The target is a glyoxalase/bleomycin resistance protein/dioxygenase from Pirellulaceae.

Target sequence: MDLKNTGYDVAYDHIGIPTIHPSEGEVYQADISAHVYRVGTDGLRIEKIRFDTDAPFPQDVKTRPHIAFKVDDLAEAIFGKQIVMPPTEFKPGIQFAFVDIEGTLIEFFKIG

Starting minibinder: PKEKTLILTLDSGEEQIIELRKIEDGVAIKLRGFDPFLAKTKSDGEKFIEFLRELIDTLVEMLQ

Predicted structure:
């Protein structure tokens, strides 16, 4: 798996696990059209994500667990990778992209 | 499984350990040595991703 092509300032942010089952205490995030329930601790963030049926994401994003990393340069991070979702701004000032690296769904996001 | 311990041994010999225990409303997690930054070598980076894949598989099973 070749994360080294991303410019080396990647930091693990969270694991996202899609679900169809509501959780008590989930919080709706309108910007991504999904309910989010946080399972993990501050040192290992894990989210259960219940997307709205019509959430504007590819089905792979809505059905596959993913690992998310914060990056400084989104174009560099995704260069040469199999694109699942190209850079998209769903929150003001935050761009997200999803790639498939050797069968693993990877989210990269950039702030600012 | 009701309990699982995941261990990552880096090329340096350092270990990152995640202990998971299924509980009524989720999963109890204990971390020892976990570093959220990617490893600085290609080998350690590959090991870290496999470690996270194993974590995902365990979490999916426990959180059903």
């Amino acid at each position: 798996m070749d994360l080294k092509n991303t410019g080396y300032d990647v930091a693990y942010d969270h694991i996202g696990i899609p679900t169809i089952h509501p959780s008590e205490g989930e919080v709706y995030q309108a910007d991504i059209s999904a309910h989010v329930y946080r399972v993990g601790t501050d040192g290992l963030r894990i989210e259960k994500i219940r997307f709205d049926t019509d959430a504007p994401f590819p089905q792979d994003v809505k059905t596959r667990p993913h690992i998310a990393f914060k990056v400084d340069d989104l174009a560099e991070a995704i260069f040469g990778k199999q694109i699942v979702m190209p850079p998209t701004e769903f929150k003001p000032g935050i761009q997200f992209a999803f790639v498939d690296i050797e069968g693993t769904l990877i989210e990269f996001f950039k702030i600012g | 499984p009701k309990e699982k311990t995941l261990i990552l041994t880096l090329d340096s010999g350092e270990e990152q350990i995640i202990e998971l225990r299924k509980i009524e409303d989720g999963v109890a997690i204990k971390l020892r040595g976990f570093d959220p930054f990617l490893a600085k070598t290609k080998s350690d980076g590959e090991k870290f991703i496999e470690f996270l894949r194993e974590l995902i598989d365990t979490l999916v099973e426990m959180l059903q």

All structures and outcomes here are computed predictions, and none has been measured in a lab.

## Variant 1: L31D/F34Y

In the starting design, the first reference, binder L31 on strand 3 and F34 in a loop both rest on target G43 and L44, and F34 also meets target Y12. With L31D/F34Y, predicted binding is essentially unchanged, and neither edit is kept. The aspartate only grazes target T41 and the tyrosine loses Y12, suggesting that this edge tolerates some lost packing.

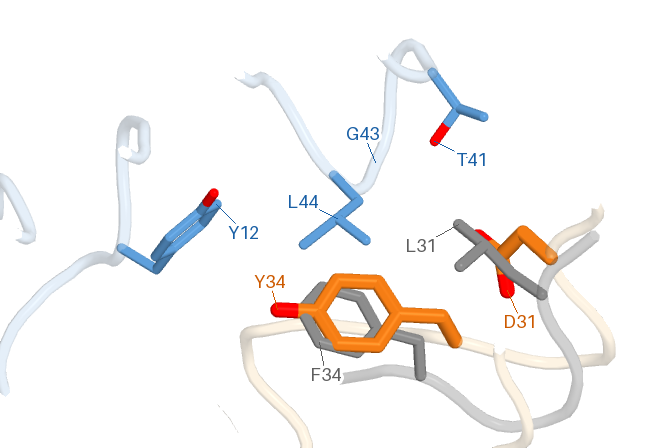
L31D/F34Y near target Y12, T41, G43 and L44, with old side chains gray, new ones orange and target residues blue. The close-ups each come from a single predicted structure, whose polar contacts are dashed; only those that persist from model to model count as bonds in the text.

## Variant 2: F37N

F37N replaces a binder loop ring that lies against target A11. The variant scores level with the reference, which stays. N37 only brushes target V10 and A11, while binder K42 gains a salt bridge to target D2 and binder F34 leaves target Y12. The gains and losses may cancel.

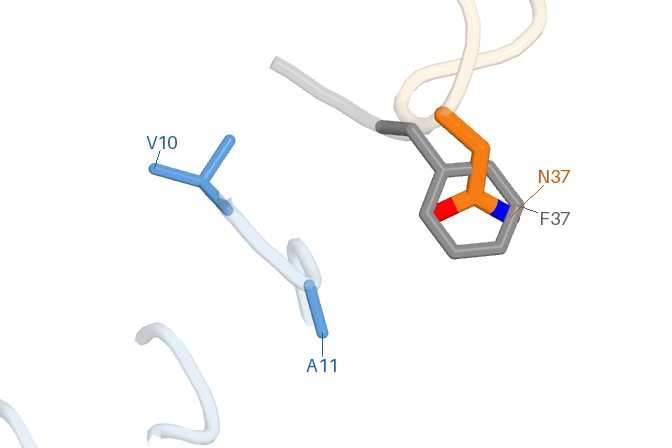
F37N beside target V10 and A11.

## Variant 3: I18W/E46T

Binder I18 on strand 2 contacts target L44, while E46 on helix 1 hardly reaches target M1. Predicted binding is far weaker with I18W/E46T, and the model cannot place the binder reliably. Tryptophan may be too bulky beside L44, though the two effects cannot be separated.

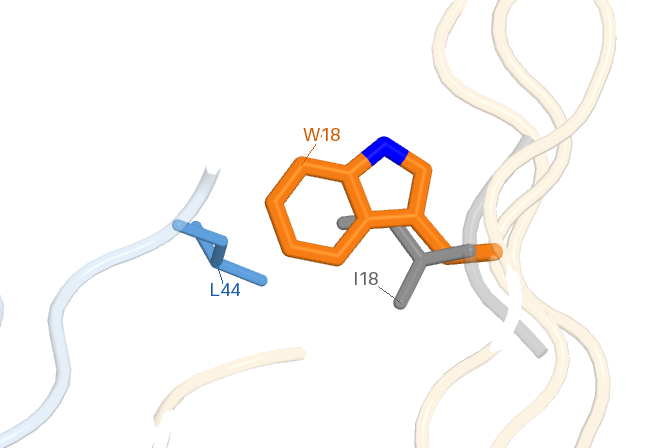
I18W beside target L44, with the variant laid onto the reference pose.

## Variant 4: E46Y

E46Y puts an aromatic ring in place of the same helix glutamate, with its marginal contact to target M1. The variant is about as likely to bind, by the model, and is set aside. Y46 lies against M1 and hydrogen-bonds to its backbone, but holding a potentially mobile chain end may be worth little.

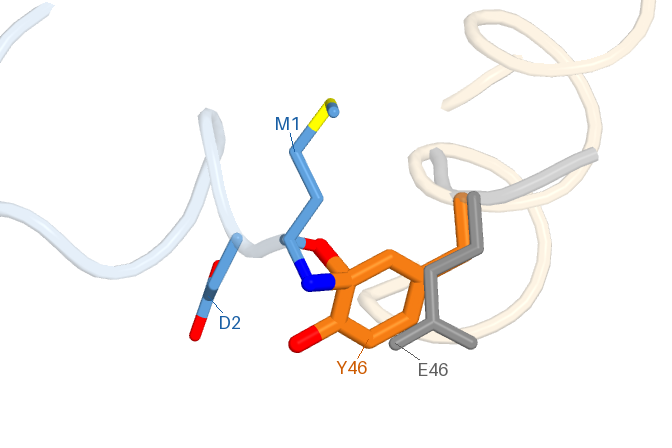
E46Y near target M1 and D2.

## Variant 5: F34M/R53G

The binder's F34 covers target Y12, G43 and L44, and its helix residue R53 leans on and hydrogen-bonds to target T104. F34M/R53G is expected to be a weaker binder. No dependable pose emerges. Glycine removes the hydrogen-bonding side chain and tends to destabilize helices, although losing the loop's ring could also contribute.

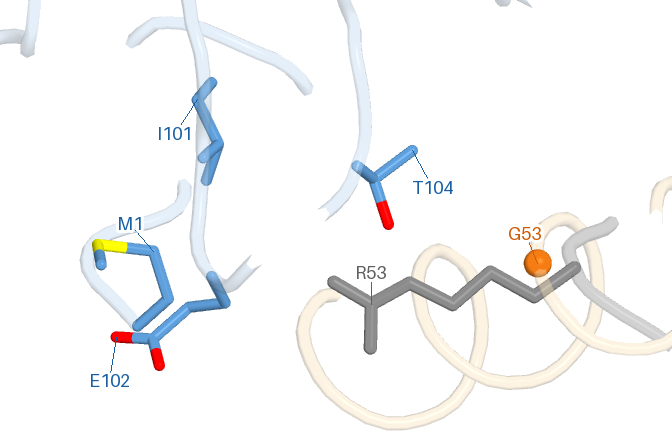
R53G with target M1, I101, E102 and T104.

## Variant 6: I18L

I18L moves the branch point of the strand 2 side chain that touches target L44. Predicted binding is reduced. Leucine still reaches L44, but binder L31 and F34 both lose target G43, and F34 also loses target Y12. Isoleucine's shape probably helps position these neighbors.

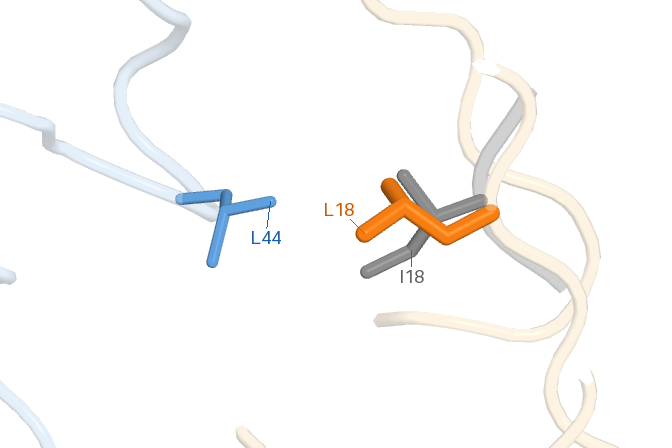
I18L next to target L44.

## Variant 7: L38K/E50K

Neither L38 in the binder's loop nor E50 on its helix has a lasting target contact. Changing both to lysine leaves predicted binding about the same, so the reference stands. The lysines also stay free of the target, which likely explains the tolerance, although binder F34 slips off target Y12.

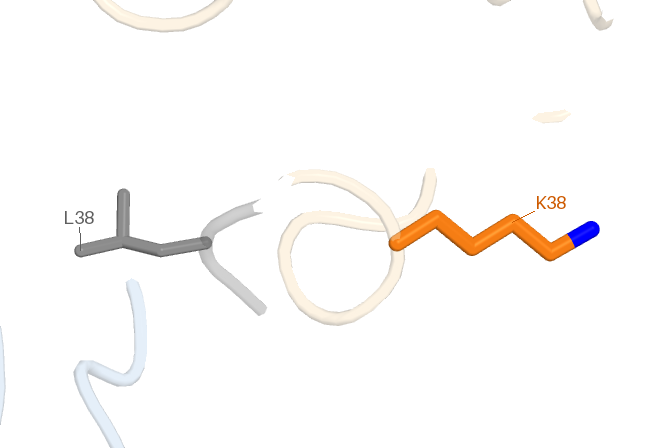
L38K, with the reference laid onto the new pose and no target residue close enough to draw.

## Variant 8: A39L/L52I

Binder loop residue A39 makes a backbone hydrogen bond to target K4, and helix residue L52 sits against target Y12 and I67. A39L/L52I scores below the reference. Its placement is too uncertain to read contacts from. A larger residue at 39 might crowd the loop, but that edit is not tested alone.

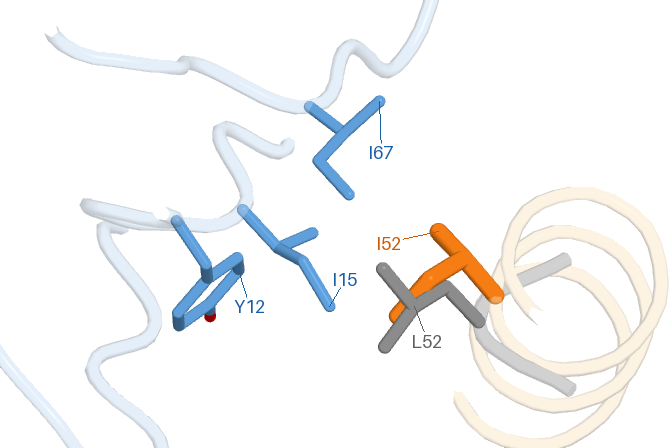
L52I among target Y12, I15 and I67.

## Variant 9: I29S/L59I

On binder strand 3, I29 contacts target L44, while helix residue L59 meets target I17 and I46. Predicted binding is improved by I29S/L59I, which becomes the reference.

S29 still touches L44 and adds a hydrogen bond to its backbone, and I59 retains only I46. The pose shifts, taking binder P36 from target Y12 to F69 and binder I49 from target F69 to I101. A small hydroxyl plausibly suits the backbone of this target loop, but either edit could drive the gain.

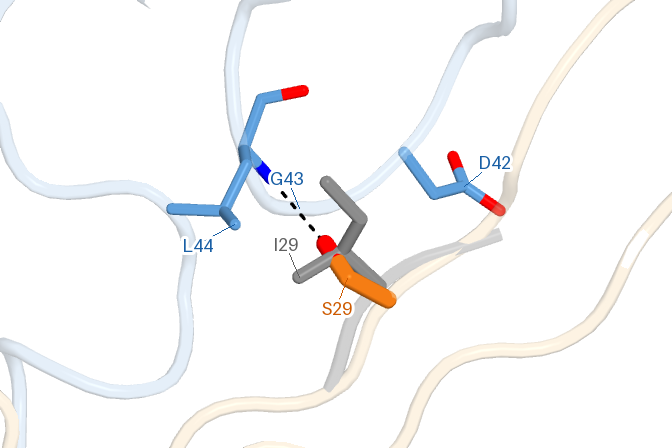
I29S beside target D42, G43 and L44, with the previous reference laid onto the new pose.

## Variant 10: R53V/L55Y

On the binder helix, R53 now only skims target T104, while L55 nestles against target I15 and L44. R53V/L55Y is far less likely to bind, by the model, and has no convincing pose. Tyrosine may force extra bulk and a hydroxyl into a nonpolar patch, and valine is a poorer helix former than arginine.

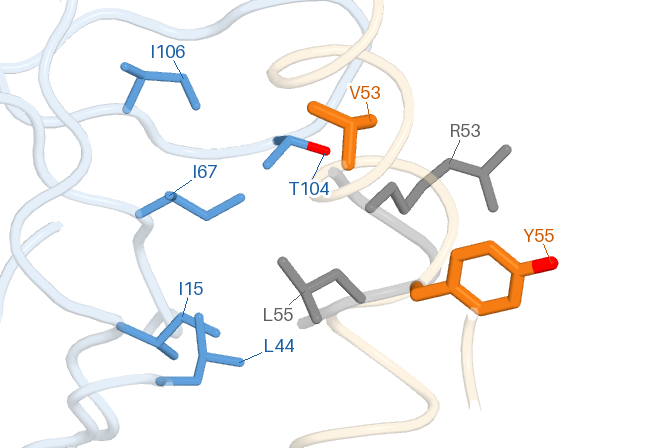
R53V/L55Y with target I15, L44, I67, T104 and I106.

## Variant 11: L52F/I59F

L52F/I59F enlarges two binder helix residues: L52, now against target I67 and F69, and I59, against target I46. The variant scores far below the reference. The model finds no reliable arrangement. Both positions remain hydrophobic, so the likely problem is that one or both rigid rings do not fit.

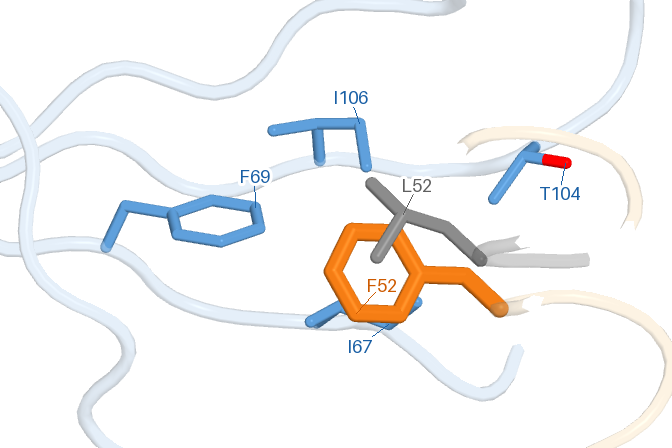
L52F facing target I67, F69, T104 and I106.

## Variant 12: L52I

L52I alone reshapes the helix leucine that contacts target I67 and F69. Predicted binding is effectively unchanged, and the reference keeps its leucine. I52 holds I67 but loses F69, while binder P36 gains target L3 and binder L63 gains target K48. Packing seems to be redistributed with no net benefit.

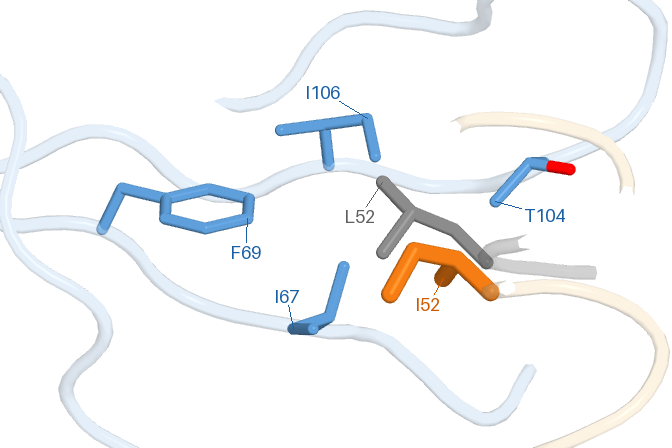
L52I near target I67, F69, T104 and I106.

## Variant 13: I23T/R32A

Binder I23 on strand 2 and R32 on strand 3 make no consistent contact with the target. With I23T/R32A, predicted binding is weaker. Neither new residue engages the target, and binder L63 even gains target K48, so the contacts do not explain the result.

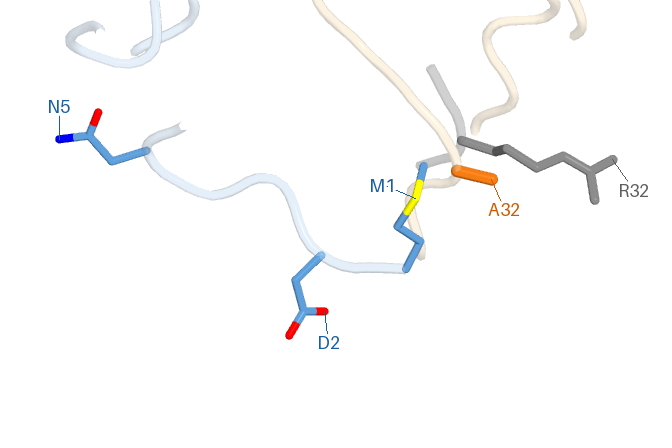
R32A with target M1, D2 and N5.

## Variant 14: F37N

F37N is now made in the I29S/L59I background, where the loop phenylalanine only grazes target A11. This variant is expected to be a much stronger binder and becomes the reference.

N37 hydrogen-bonds to target K4 and the backbone of target V10, and rests against target D9. A like-charge pairing of binder E46 with target E102 also disappears. Since the same edit is neutral in variant 2, the shifted pose probably brings the amide within reach of its partners.

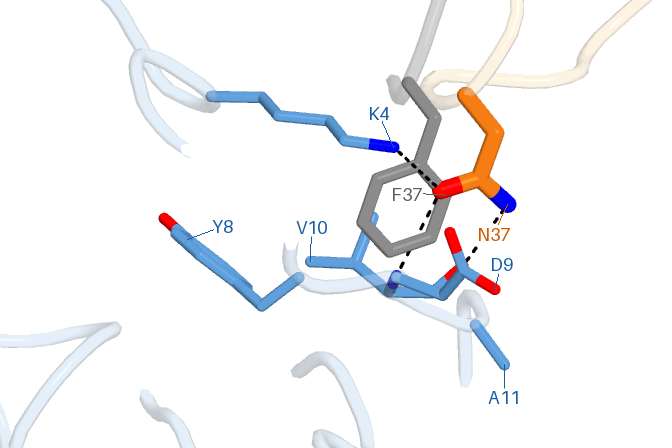
F37N among target K4, Y8, D9, V10 and A11.

## Variant 15: G45N/L52I

In the binder helix, G45 scarcely meets target D2 and L3, and L52 lies on target I67 and F69. Predicted binding is stronger with G45N/L52I, and both edits carry forward.

N45 contacts D2 and hydrogen-bonds to the backbone of target L3 and K4, while I52 keeps both partners. Binder F34 trades target L44 for I67, and binder N37 loses its hydrogen bond to K4. N45 is the likelier source of the gain, because L52I alone is neutral, albeit on an earlier reference.

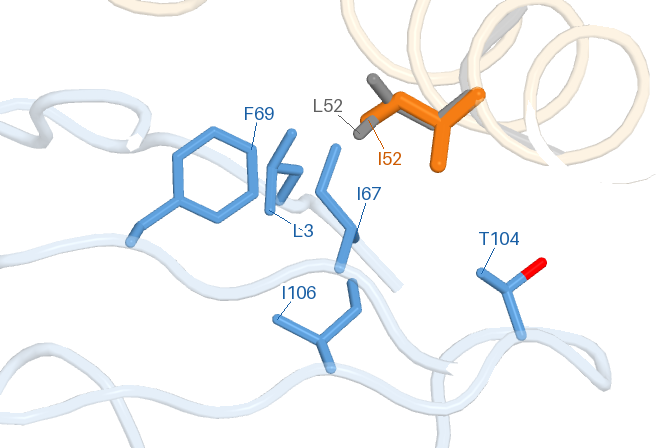
L52I with target L3, I67, F69, T104 and I106.

## Variant 16: L20R/A28F

Binder L20 on strand 2 lightly brushes target L44, as A28 on strand 3 does target T41. L20R/A28F sharply reduces predicted binding and leaves the pose unresolved. A charge near nonpolar L44, or a large ring beside the target loop, could disrupt the fit or the binder's own fold.

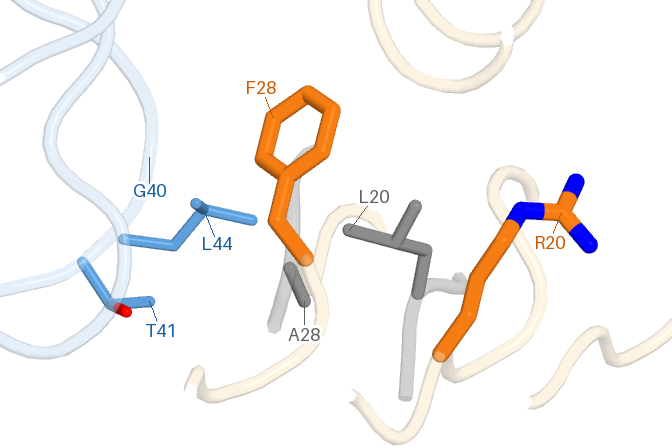
L20R/A28F near target G40, T41 and L44.

## Variant 17: N45G/I52V

N45G/I52V trims two binder helix residues: N45, bonded to the backbone of target L3 and K4, and I52, seated on target I67 and F69. The variant scores below the reference and is dropped. Glycine loses those hydrogen bonds, valine no longer reaches F69, and binder N37 comes off target D9. Any of these losses may contribute.

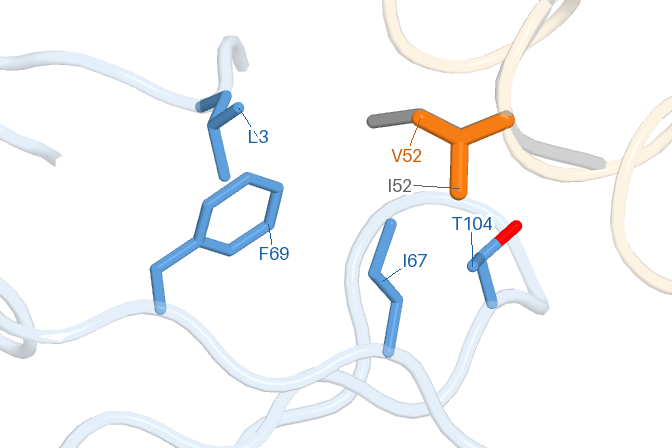
I52V facing target L3, I67, F69 and T104.

## What the target wants

The best design is variant 15, which carries I29S/F37N/G45N/L52I/L59I. It has a confidently modelled interface and is predicted to bind far more strongly than the start.

Final sequence: PKEKTLILTLDSGEEQIIELRKIEDGVASKLRGFDPNLAKTKSDNEKFIEFIRELIDTIVEMLQ

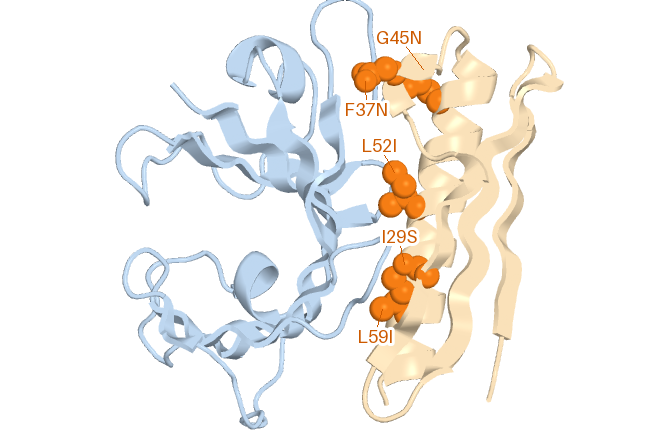
The final complex, with the target pale blue, the binder pale orange and side chains that differ from the start as orange spheres.

The predictions favor a helix face of medium-sized aliphatic residues over the target's nonpolar strands. Binder I49 meets target L3 and I101, binder I52 covers target I67 and F69, and binder L55 and I56 share target I15. Binder I59, V60 and L63 extend this face to target I46, I17 and V39, respectively. Alongside it, binder L31, F34 and P36 cover target L44, Y12 and V10.

Around that core, the model favors small polar side chains that reach target backbone: binder S29 to target D42 and L44, binder N37 to target V10, and binder N45 to target L3 and K4. Binder R53 adds hydrogen bonds to target E102 and T104. The value of such bonds appears to depend on the pose, so a neutral edit can merit another try after a shift.

The predictions also favor keeping isoleucine at binder position 18. They disfavor variants that add bulk at 18, 20, 28, 39, 52, 55 or 59, remove R53, or change I23 and R32, though these warnings all come from paired edits and do not fix blame on any single position.